The target is a bacterial SCP2 domain-containing protein.

Target sequence: MSRFEDESFLTTWIEAVNADPAFTEATRWFDGSILLDDDGAQAWLKVYDGAVIDRKPFMPPFGYTFKISAPRWAWNELPTGTKFTDLLLGGKRRYSGPEDLTGTPNLVPGAFVIEGDTMSAYRIIQAIYLMTDHYSAAARSSERAA

Starting minibinder sequence: SLKDKVSKEQRRELKDVVRAVAKVLRDDDLDDDDAEKFYKILYKAFKDFVGAPLDDIDEFFDFMEELLND

The two are predicted to dock like this:
């Protein structure tokens, strides 16, 4: 079951995100929406001028600015301590030049995928990173209480 | 060459993106190998954003470094 189907989790997570001054600063002047997808379970977040100001458990008819999707296992990997950047970039791979594409044998493709207006996503990539750190913290807190 | 393929407005937007990525790389203490992976992901997005053919990823890496130093 996805945490995107848990209203208590979503409330805890997004409250932590909105309380983080770094998230506020990273999204100052931003006006857009993020569709999050965990194996088909969706959370749509409206981000405006430093805060997540609305959320829906589905993609609204007017769509989104960009989408961040991953399989269930990748979302479940975050609370174990694995960083969003590791899951976005794939396994650890050392690159020595165009001819040495065989680097580190850890060739697991990036589990997190960003699509849509990807330039907008990368412009606020720090905010996305912070959101996934807060996701991890909220998930760990939720599991301890269970 | 890449300077000739992008408008001034596109260059400004790309500079903001590159700086945002660099900040994450620094804040997450990511190494040069991770930076290269990020640049490869940006290369795909950059091609779509510019709408011009880009056949040389090393030229793109040089352009990214130029934007960071600008």
């Amino acid at each position: 079951m996805s945490r995107f189907e848990d209203e208590s989790f979503l409330t805890t997570w997004i409250e932590a995100v909105n309380a983080d001054p770094a998230f506020t600063e990273a999204t100052r002047w931003f006006d857009g929406s993020i569709l999050l997808d965990d194996d088909g379970a969706q959370a749509w977040l409206k981000v405006y001028d430093g805060a997540v100001i609305d959320r829906k458990p589905f993609m609204p008819p007017f769509g989104y600015t960009f989408k961040i999707s991953a399989p269930r296992w990748a979302w479940n990997e975050l609370p174990t301590g694995t960083k969003f950047t590791d899951l976005l970039l794939g396994g650890k791979r050392r690159y020595s030049g165009p001819e040495d594409l065989t680097g580190t044998p850890n060739l697991v493709p990036g589990a997190f995928v960003i699509e849509g207006d990807t330039m907008s996503a990368y412009r606020i990539i720090q905010a996305i990173y912070l959101m996934t750190d807060h996701y991890s913290a909220a998930a760990r807190s939720s599991e301890r209480a269970a | 060459s890449l300077k000739d393929k992008v408008s001034k407005e596109q260059r400004r937007e790309l500079k903001d993106v590159v700086r945002a990525v660099a900040k994450v790389l620094r804040d997450d203490d990511l190494d040069d190998d991770d930076a290269e992976k990020f640049y490869k992901i940006l290369y795909k997005a950059f091609k779509d954003f510019v709408g011009a053919p880009l056949d040389d990823i090393d030229e793109f890496f040089d352009f990214m470094e130029e934007l960071l130093n600008d």

All structures and binding effects described here are computed predictions rather than measurements.

## Round 1: D31W, K37E

With D31W and K37E, predicted affinity is lower than for the starting sequence, which remains the working design. Binder loop position 31 finds no stable partner as aspartate or tryptophan. On helix 2, E37 rests against target L89 as the lysine did, and binder I41 now joins it, so the contacts do not explain the decline.

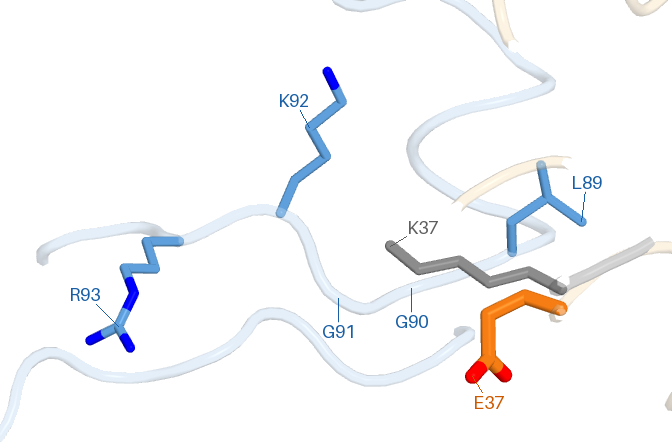
K37E, with the old side chain in gray, the new one in orange, and target residues L89 through R93 in blue. Only one of the repeated predictions is pictured each time, with dashes for its possible hydrogen bonds; the description keeps to bonds found in a majority of the models.

## Round 2: E13W, K37F, A45M

The combination of E13W, K37F and A45M underperforms in silico and is dropped. Beforehand, binder K37 touches target L89, while binder E13 and A45 only graze the surface. Afterwards, the complex cannot be modelled reliably. The larger side chains may fit poorly, but none can be singled out.

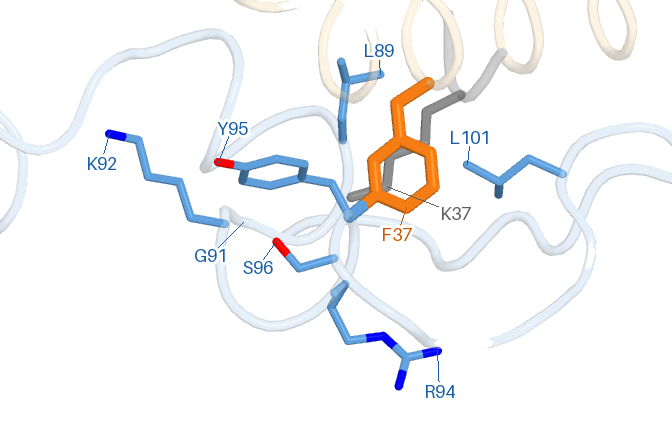
K37F beside target residues including L89, K92 and L101.

## Round 3: L14R, E36K, A45K

Introducing L14R, E36K and A45K gives far lower predicted affinity, with no dependable binding arrangement. In the working design, L14 on helix 1 lies against target M119, binder A45 brushes the same methionine, and binder E36 has no lasting contact. Bringing positive charges to that nonpolar spot is a plausible cause.

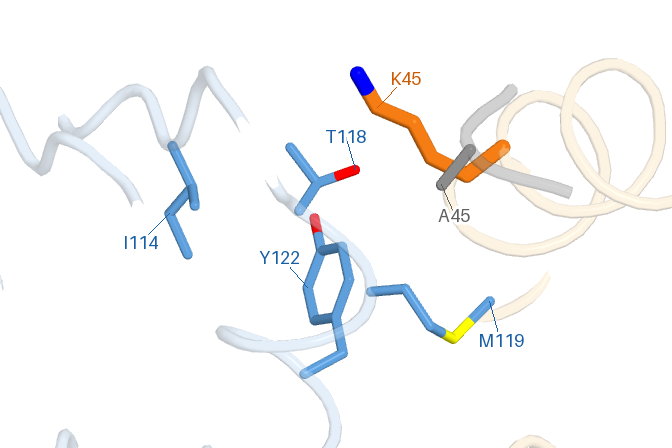
A45K with target I114, T118, M119 and Y122.

## Round 4: V24Q, K37P, F38S

V24Q, K37P and F38S together underperform by a wide margin in silico. Binder V24 normally meets target I125 and Q126, and binder F38 sits against target L88, L89 and Y122. The variant has no well-defined placement, perhaps because it makes both hydrophobic side chains polar while putting a helix-disrupting proline into helix 2.

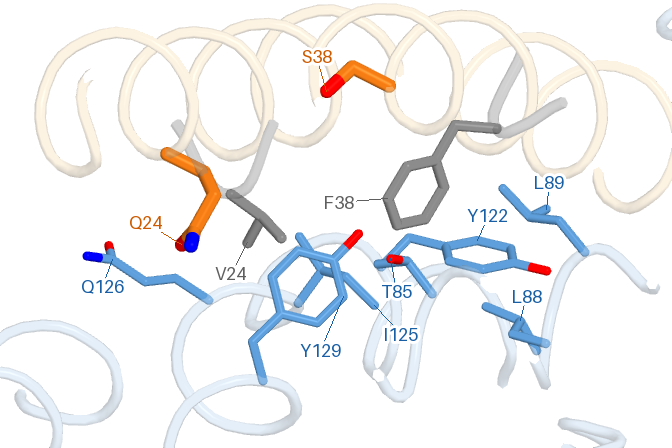
V24Q and F38S among target residues including L88, L89, Y122, I125 and Q126.

## Round 5: F38I, A45V

Pairing F38I with A45V leaves predicted affinity far lower and the binding geometry uncertain. Both helix 2 positions stay hydrophobic, so shape probably matters. Isoleucine may fail to span target L88, L89 and Y122 as the flat ring does, although this round alone cannot separate the mutations.

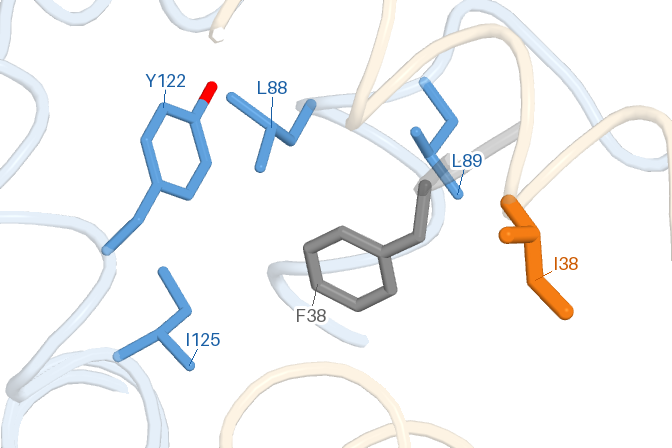
F38I with target L88, L89, Y122 and I125.

## Round 6: D34N, F38N, A45E

The variant carrying D34N, F38N and A45E greatly underperforms in silico, and no trustworthy complex emerges. Binder D34 only skims target L89 to begin with. The likelier costs are losing the binder's ring at 38 and placing a carboxylate near target M119 and Y122, where it would be hard to keep solvated.

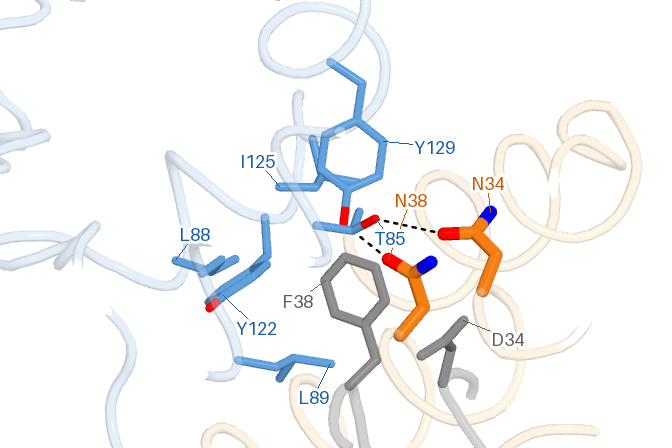
F38N and D34N near target residues including T85, L88, L89 and Y122.

## Round 7: K23Y

On its own, K23Y lowers predicted affinity. The tyrosine on helix 1 leans on target Q126 just as the lysine does, but the hydrogen bond to target Y129 passes from binder D28 to binder D27. The ring gains no new partner and may unsettle the end of the helix.

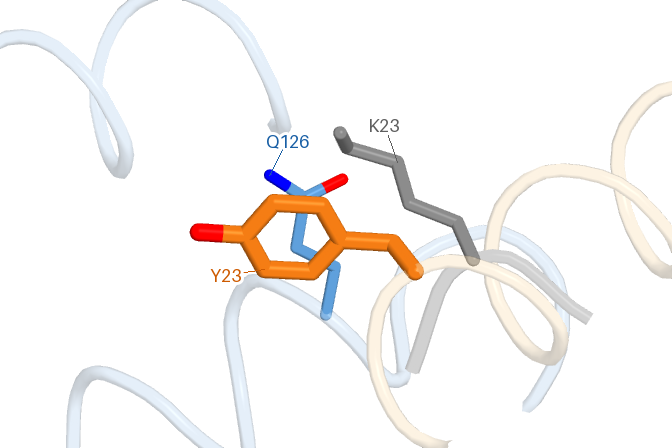
K23Y next to target Q126.

## Round 8: A20Q, K37H, L42V

After A20Q, K37H and L42V, predicted affinity is essentially unchanged, so the starting sequence is still the working design. Binder Q20 keeps the contact with target R123 and hydrogen-bonds to the backbone of target Q126. Binder H37 adds a backbone hydrogen bond at target L89 and reaches target L107. However, shortening binder L42 to valine loses its contact with target Y122, and the gains and loss may cancel.

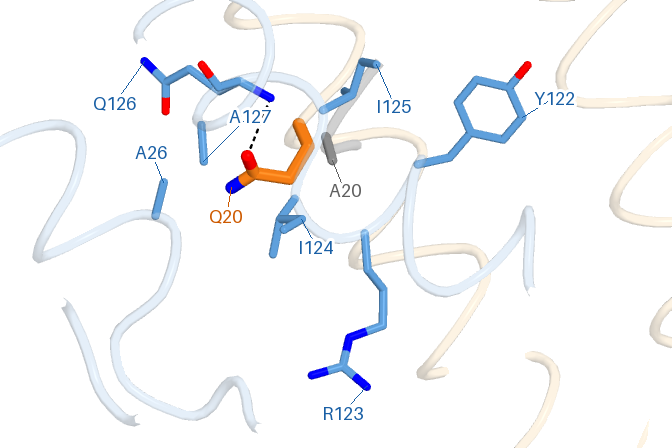
A20Q with target A26 and Y122 through A127.

## Round 9: D28Y, Y39A

D28Y with Y39A outperforms the starting sequence in silico, and both mutations enter the working design. At the end of helix 1, Y28 gives up the aspartate's hydrogen bonds to target T85 and Y129 but stays against the Y129 ring. An aromatic side chain may suit that neighbour better than a charged one. Binder position 39 has no persistent contact either way, though an indirect contribution is possible.

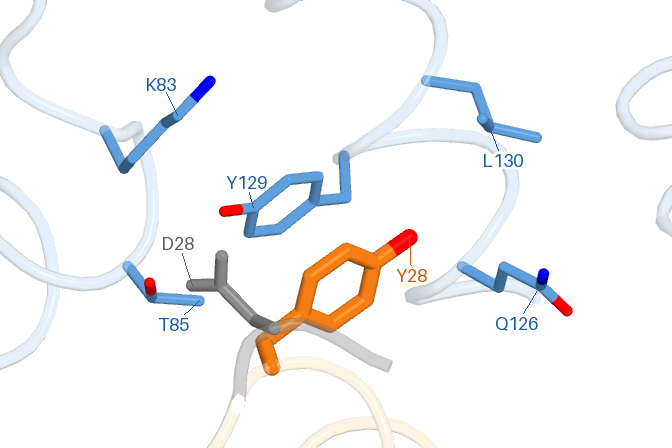
D28Y with target K83, T85, Q126, Y129 and L130.

## Round 10: L14K

The single mutation L14K makes predicted affinity far lower and is discarded. Leucine offers target M119 a nonpolar surface, whereas with lysine the binder has no reliable position on the target. This isolated change suggests that positive charge is poorly tolerated here, and that L14R could account for round 3.

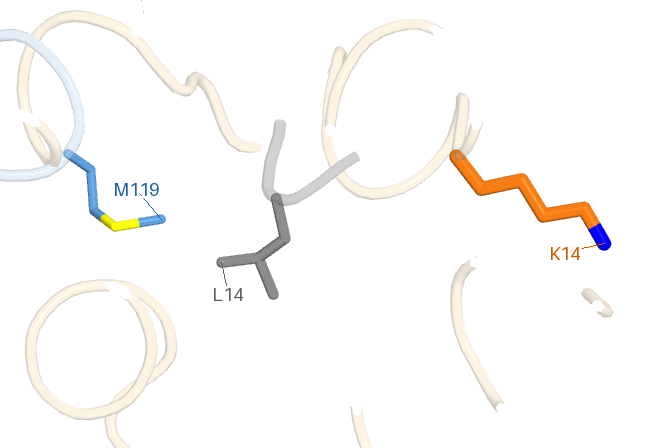
L14K near target M119, with the variant superimposed on the earlier design's pose.

## Round 11: L30I, F49H

With L30I and F49H, predicted affinity is higher, and both are carried forward. Each position keeps its partner: target T85 for loop residue I30, and target M119 for H49 on helix 2. Elsewhere, binder V24 reaches target Y129 and binder Y28 hydrogen-bonds to target D133. Meanwhile, binder D34 loses a salt bridge to target K92, and binder A45 loses touch with target Y122. A small reseating may explain the gain, but neither mutation can take sole credit.

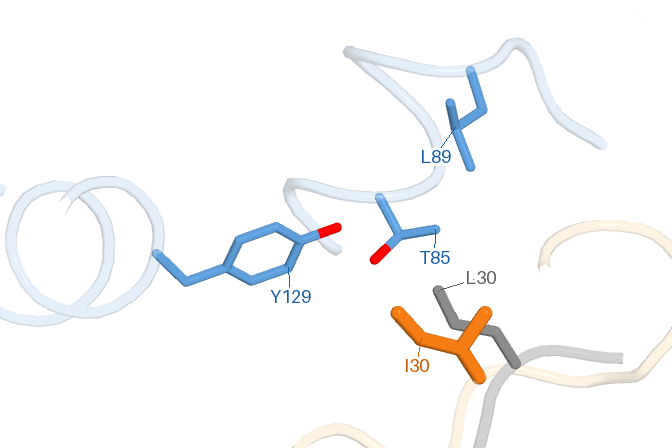
L30I with target T85, L89 and Y129.

## Round 12: A45V

Tried alone, A45V outperforms the working design in silico and is kept. Where alanine hardly reaches target T118 and M119, valine nestles against both and against target Y122, apparently filling spare room with nonpolar bulk. The salt bridge from binder D34 to target K92 also returns. This points to F38I as the likelier problem in round 5, although the surrounding sequence has since changed.

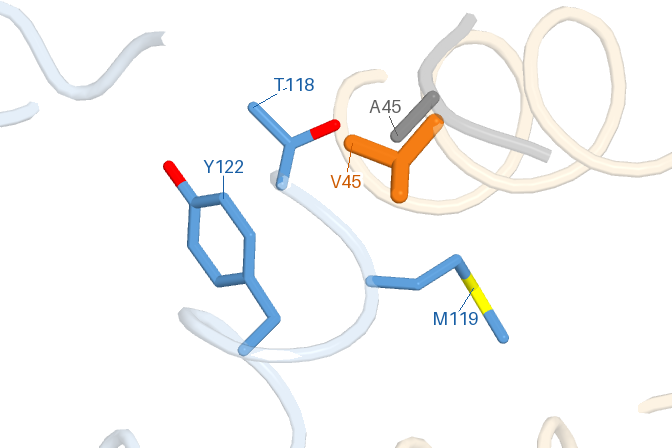
A45V with target T118, M119 and Y122.

## Round 13: Y28M, D34H, H49N

Combining Y28M, D34H and H49N sends predicted affinity far lower. Binder M28 still touches target Y129 but lacks the hydroxyl that bonded to target D133. Binder H34 replaces a close approach of negative charges with a hydrogen bond to target D86, yet forfeits the salt bridge to target K92. Binder N49 stays beside target M119. Since binder V24 and F38 both lose target Y129, looser packing around that ring may contribute.

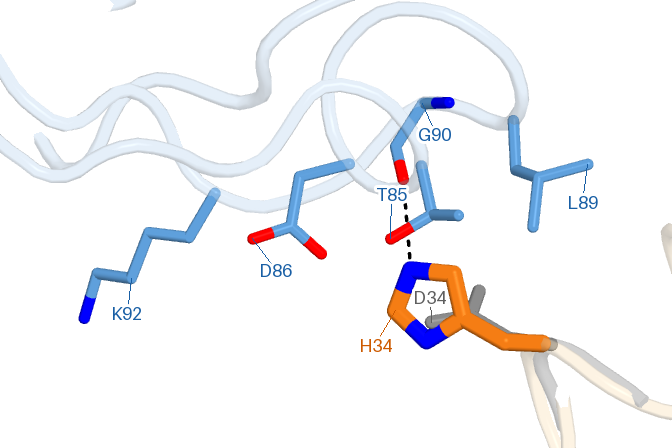
D34H with target T85, D86, L89, G90 and K92.

## Round 14: L14E, D31V, F46L

L14E, D31V and F46L underperform severely in silico, leaving no credible docked structure. In the working design, D31 forms a salt bridge with target K92, while binder F46 and, lightly, L14 touch target M119. Any of the mutations could hurt, though another charge at binder position 14 fits the pattern of rounds 3 and 10.

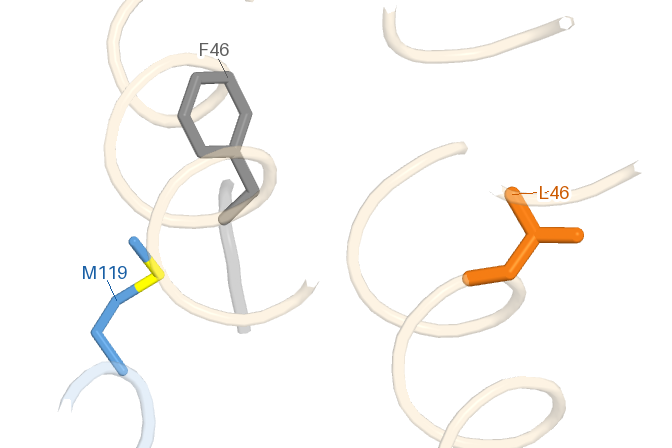
F46L near target M119, with the variant overlaid on the earlier design's pose.

## Round 15: E13L, I41F

For E13L plus I41F, predicted affinity is much lower. Binder L13 engages target M119 more fully than the glutamate, but binder V17 and F46 both lose that methionine. Binder F41 meets target L89, whereas the isoleucine met target Y122. The new hydrophobic side chains seem to displace existing packing.

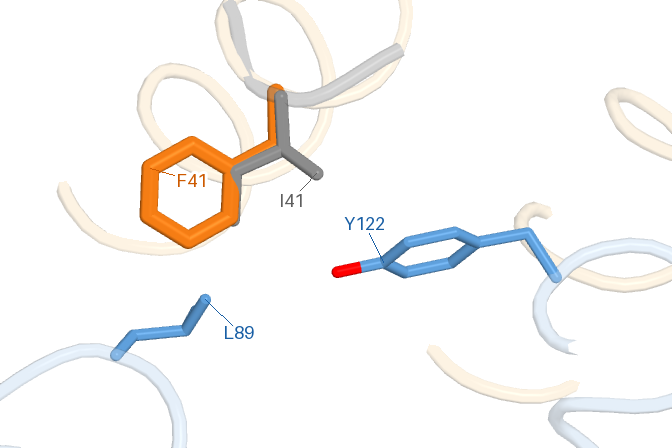
I41F with target L89 and Y122.

## Round 16: V17A, A20S, D48K

Together, V17A, A20S and D48K yield higher predicted affinity, and all join the working design. On helix 1, position 20 goes from simply touching target R123 to hydrogen bonding with the target backbone at R123, I125 and Q126. The smaller binder A17 keeps target Y122 and R123 but releases M119, while binder E13 settles against target M119 and R123.

Binder position 48 stays without a partner, and binder K37 loses its hydrogen bond to the backbone of target G90. Small side chains may let the helices sit snugly enough for serine to reach the backbone, but the mutations are not tested separately.

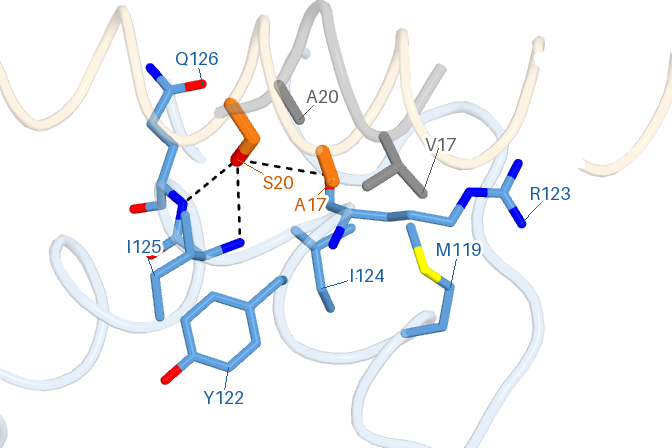
A20S and V17A with target M119 and Y122 through Q126.

## Round 17: V18I

V18I makes no appreciable difference to predicted affinity and is not retained. Neither side chain at this helix 1 position holds a contact with the target, which fits the neutral result. Binder K37 regains its hydrogen bond to the backbone of target G90, suggesting that this bond matters little.

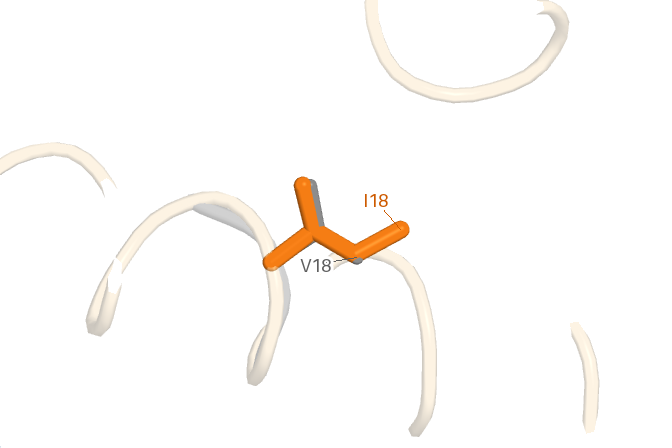
V18I, with no target residue near enough to be shown.

## Round 18: L14F, D16E, R19E

The set L14F, D16E and R19E underperforms in silico and is set aside. Binder F14 still meets target M119, binder E16 preserves the salt bridge to target R123 while also reaching target W29, and binder position 19 remains unengaged. These contacts offer no clear reason for the drop.

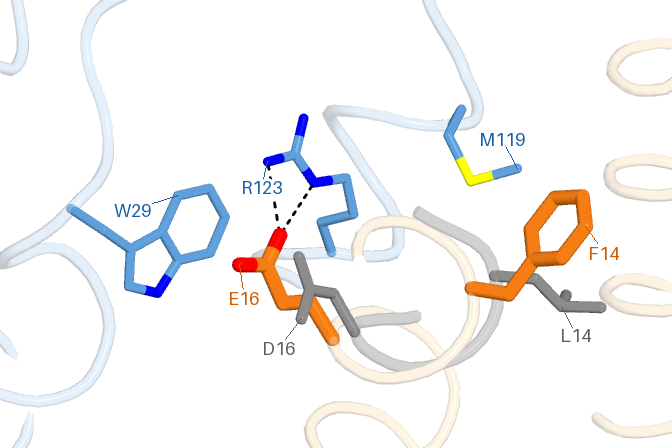
D16E and L14F with target W29, M119 and R123.

## Round 19: E13K, S20E, D31E

With E13K, S20E and D31E, predicted affinity is far lower, and the binding mode is unresolved. Lysine at binder position 13 could repel target R123, and glutamate is probably too large for the spot where binder S20 meets the target backbone. D31E keeps the charge that pairs with target K92 and looks milder, though its effect is not isolated.

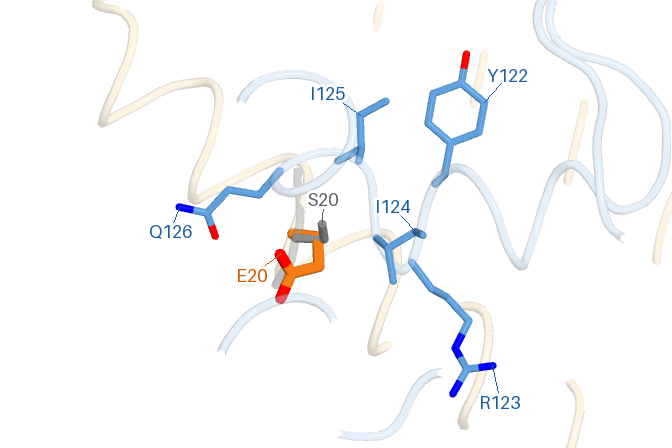
S20E alongside target Y122 through Q126.

## The resulting design

The best design overall comes from round 16 and carries V17A, A20S, D28Y, L30I, Y39A, A45V, D48K and F49H. Its predicted affinity is far higher than at the start, and its interface is modelled with confidence.

Final sequence: SLKDKVSKEQRRELKDAVRSVAKVLRDYDIDDDDAEKFAKILYKVFKKHVGAPLDDIDEFFDFMEELLND

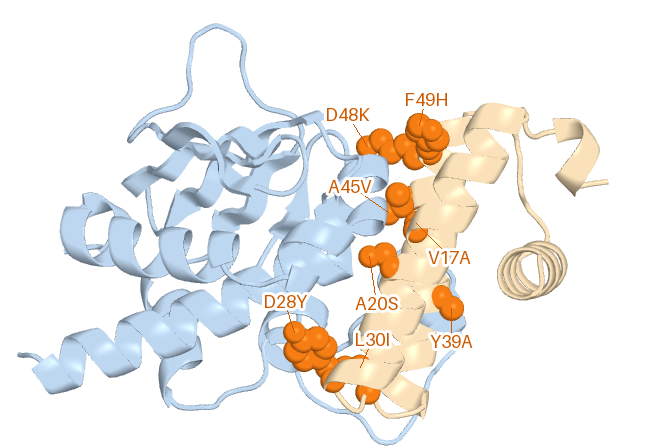
The whole final complex, with the target in pale blue, the binder in pale orange, and side chains that differ from the start as orange spheres.

## What this target wants from a binder

The predictions favor two helices presenting a closely fitted hydrophobic face to target L88, L89, M119, Y122 and Y129. On binder helix 2, that means an aromatic ring at 38, aliphatic side chains at 41 and 42, and valine at 45, the only gain traced to a single mutation. Binder L14, F46 and H49 gather around target M119, while binder V24 and I30 extend the nonpolar face toward target Y129 and T85.

Around this core, the favored design has small residues at binder positions 17 and 20, with serine bonding to the target backbone, and a tyrosine at binder position 28 that reaches target Y129 and D133. The binder's acidic D16 and D31 pair with target R123 and K92, respectively.

The predictions argue against charge at binder position 14 and tyrosine at 23. Less directly, because these mutations come in combinations, they disfavor losing the binder's rings at 28 or 38, charge at 20 or 45, and phenylalanine at 41.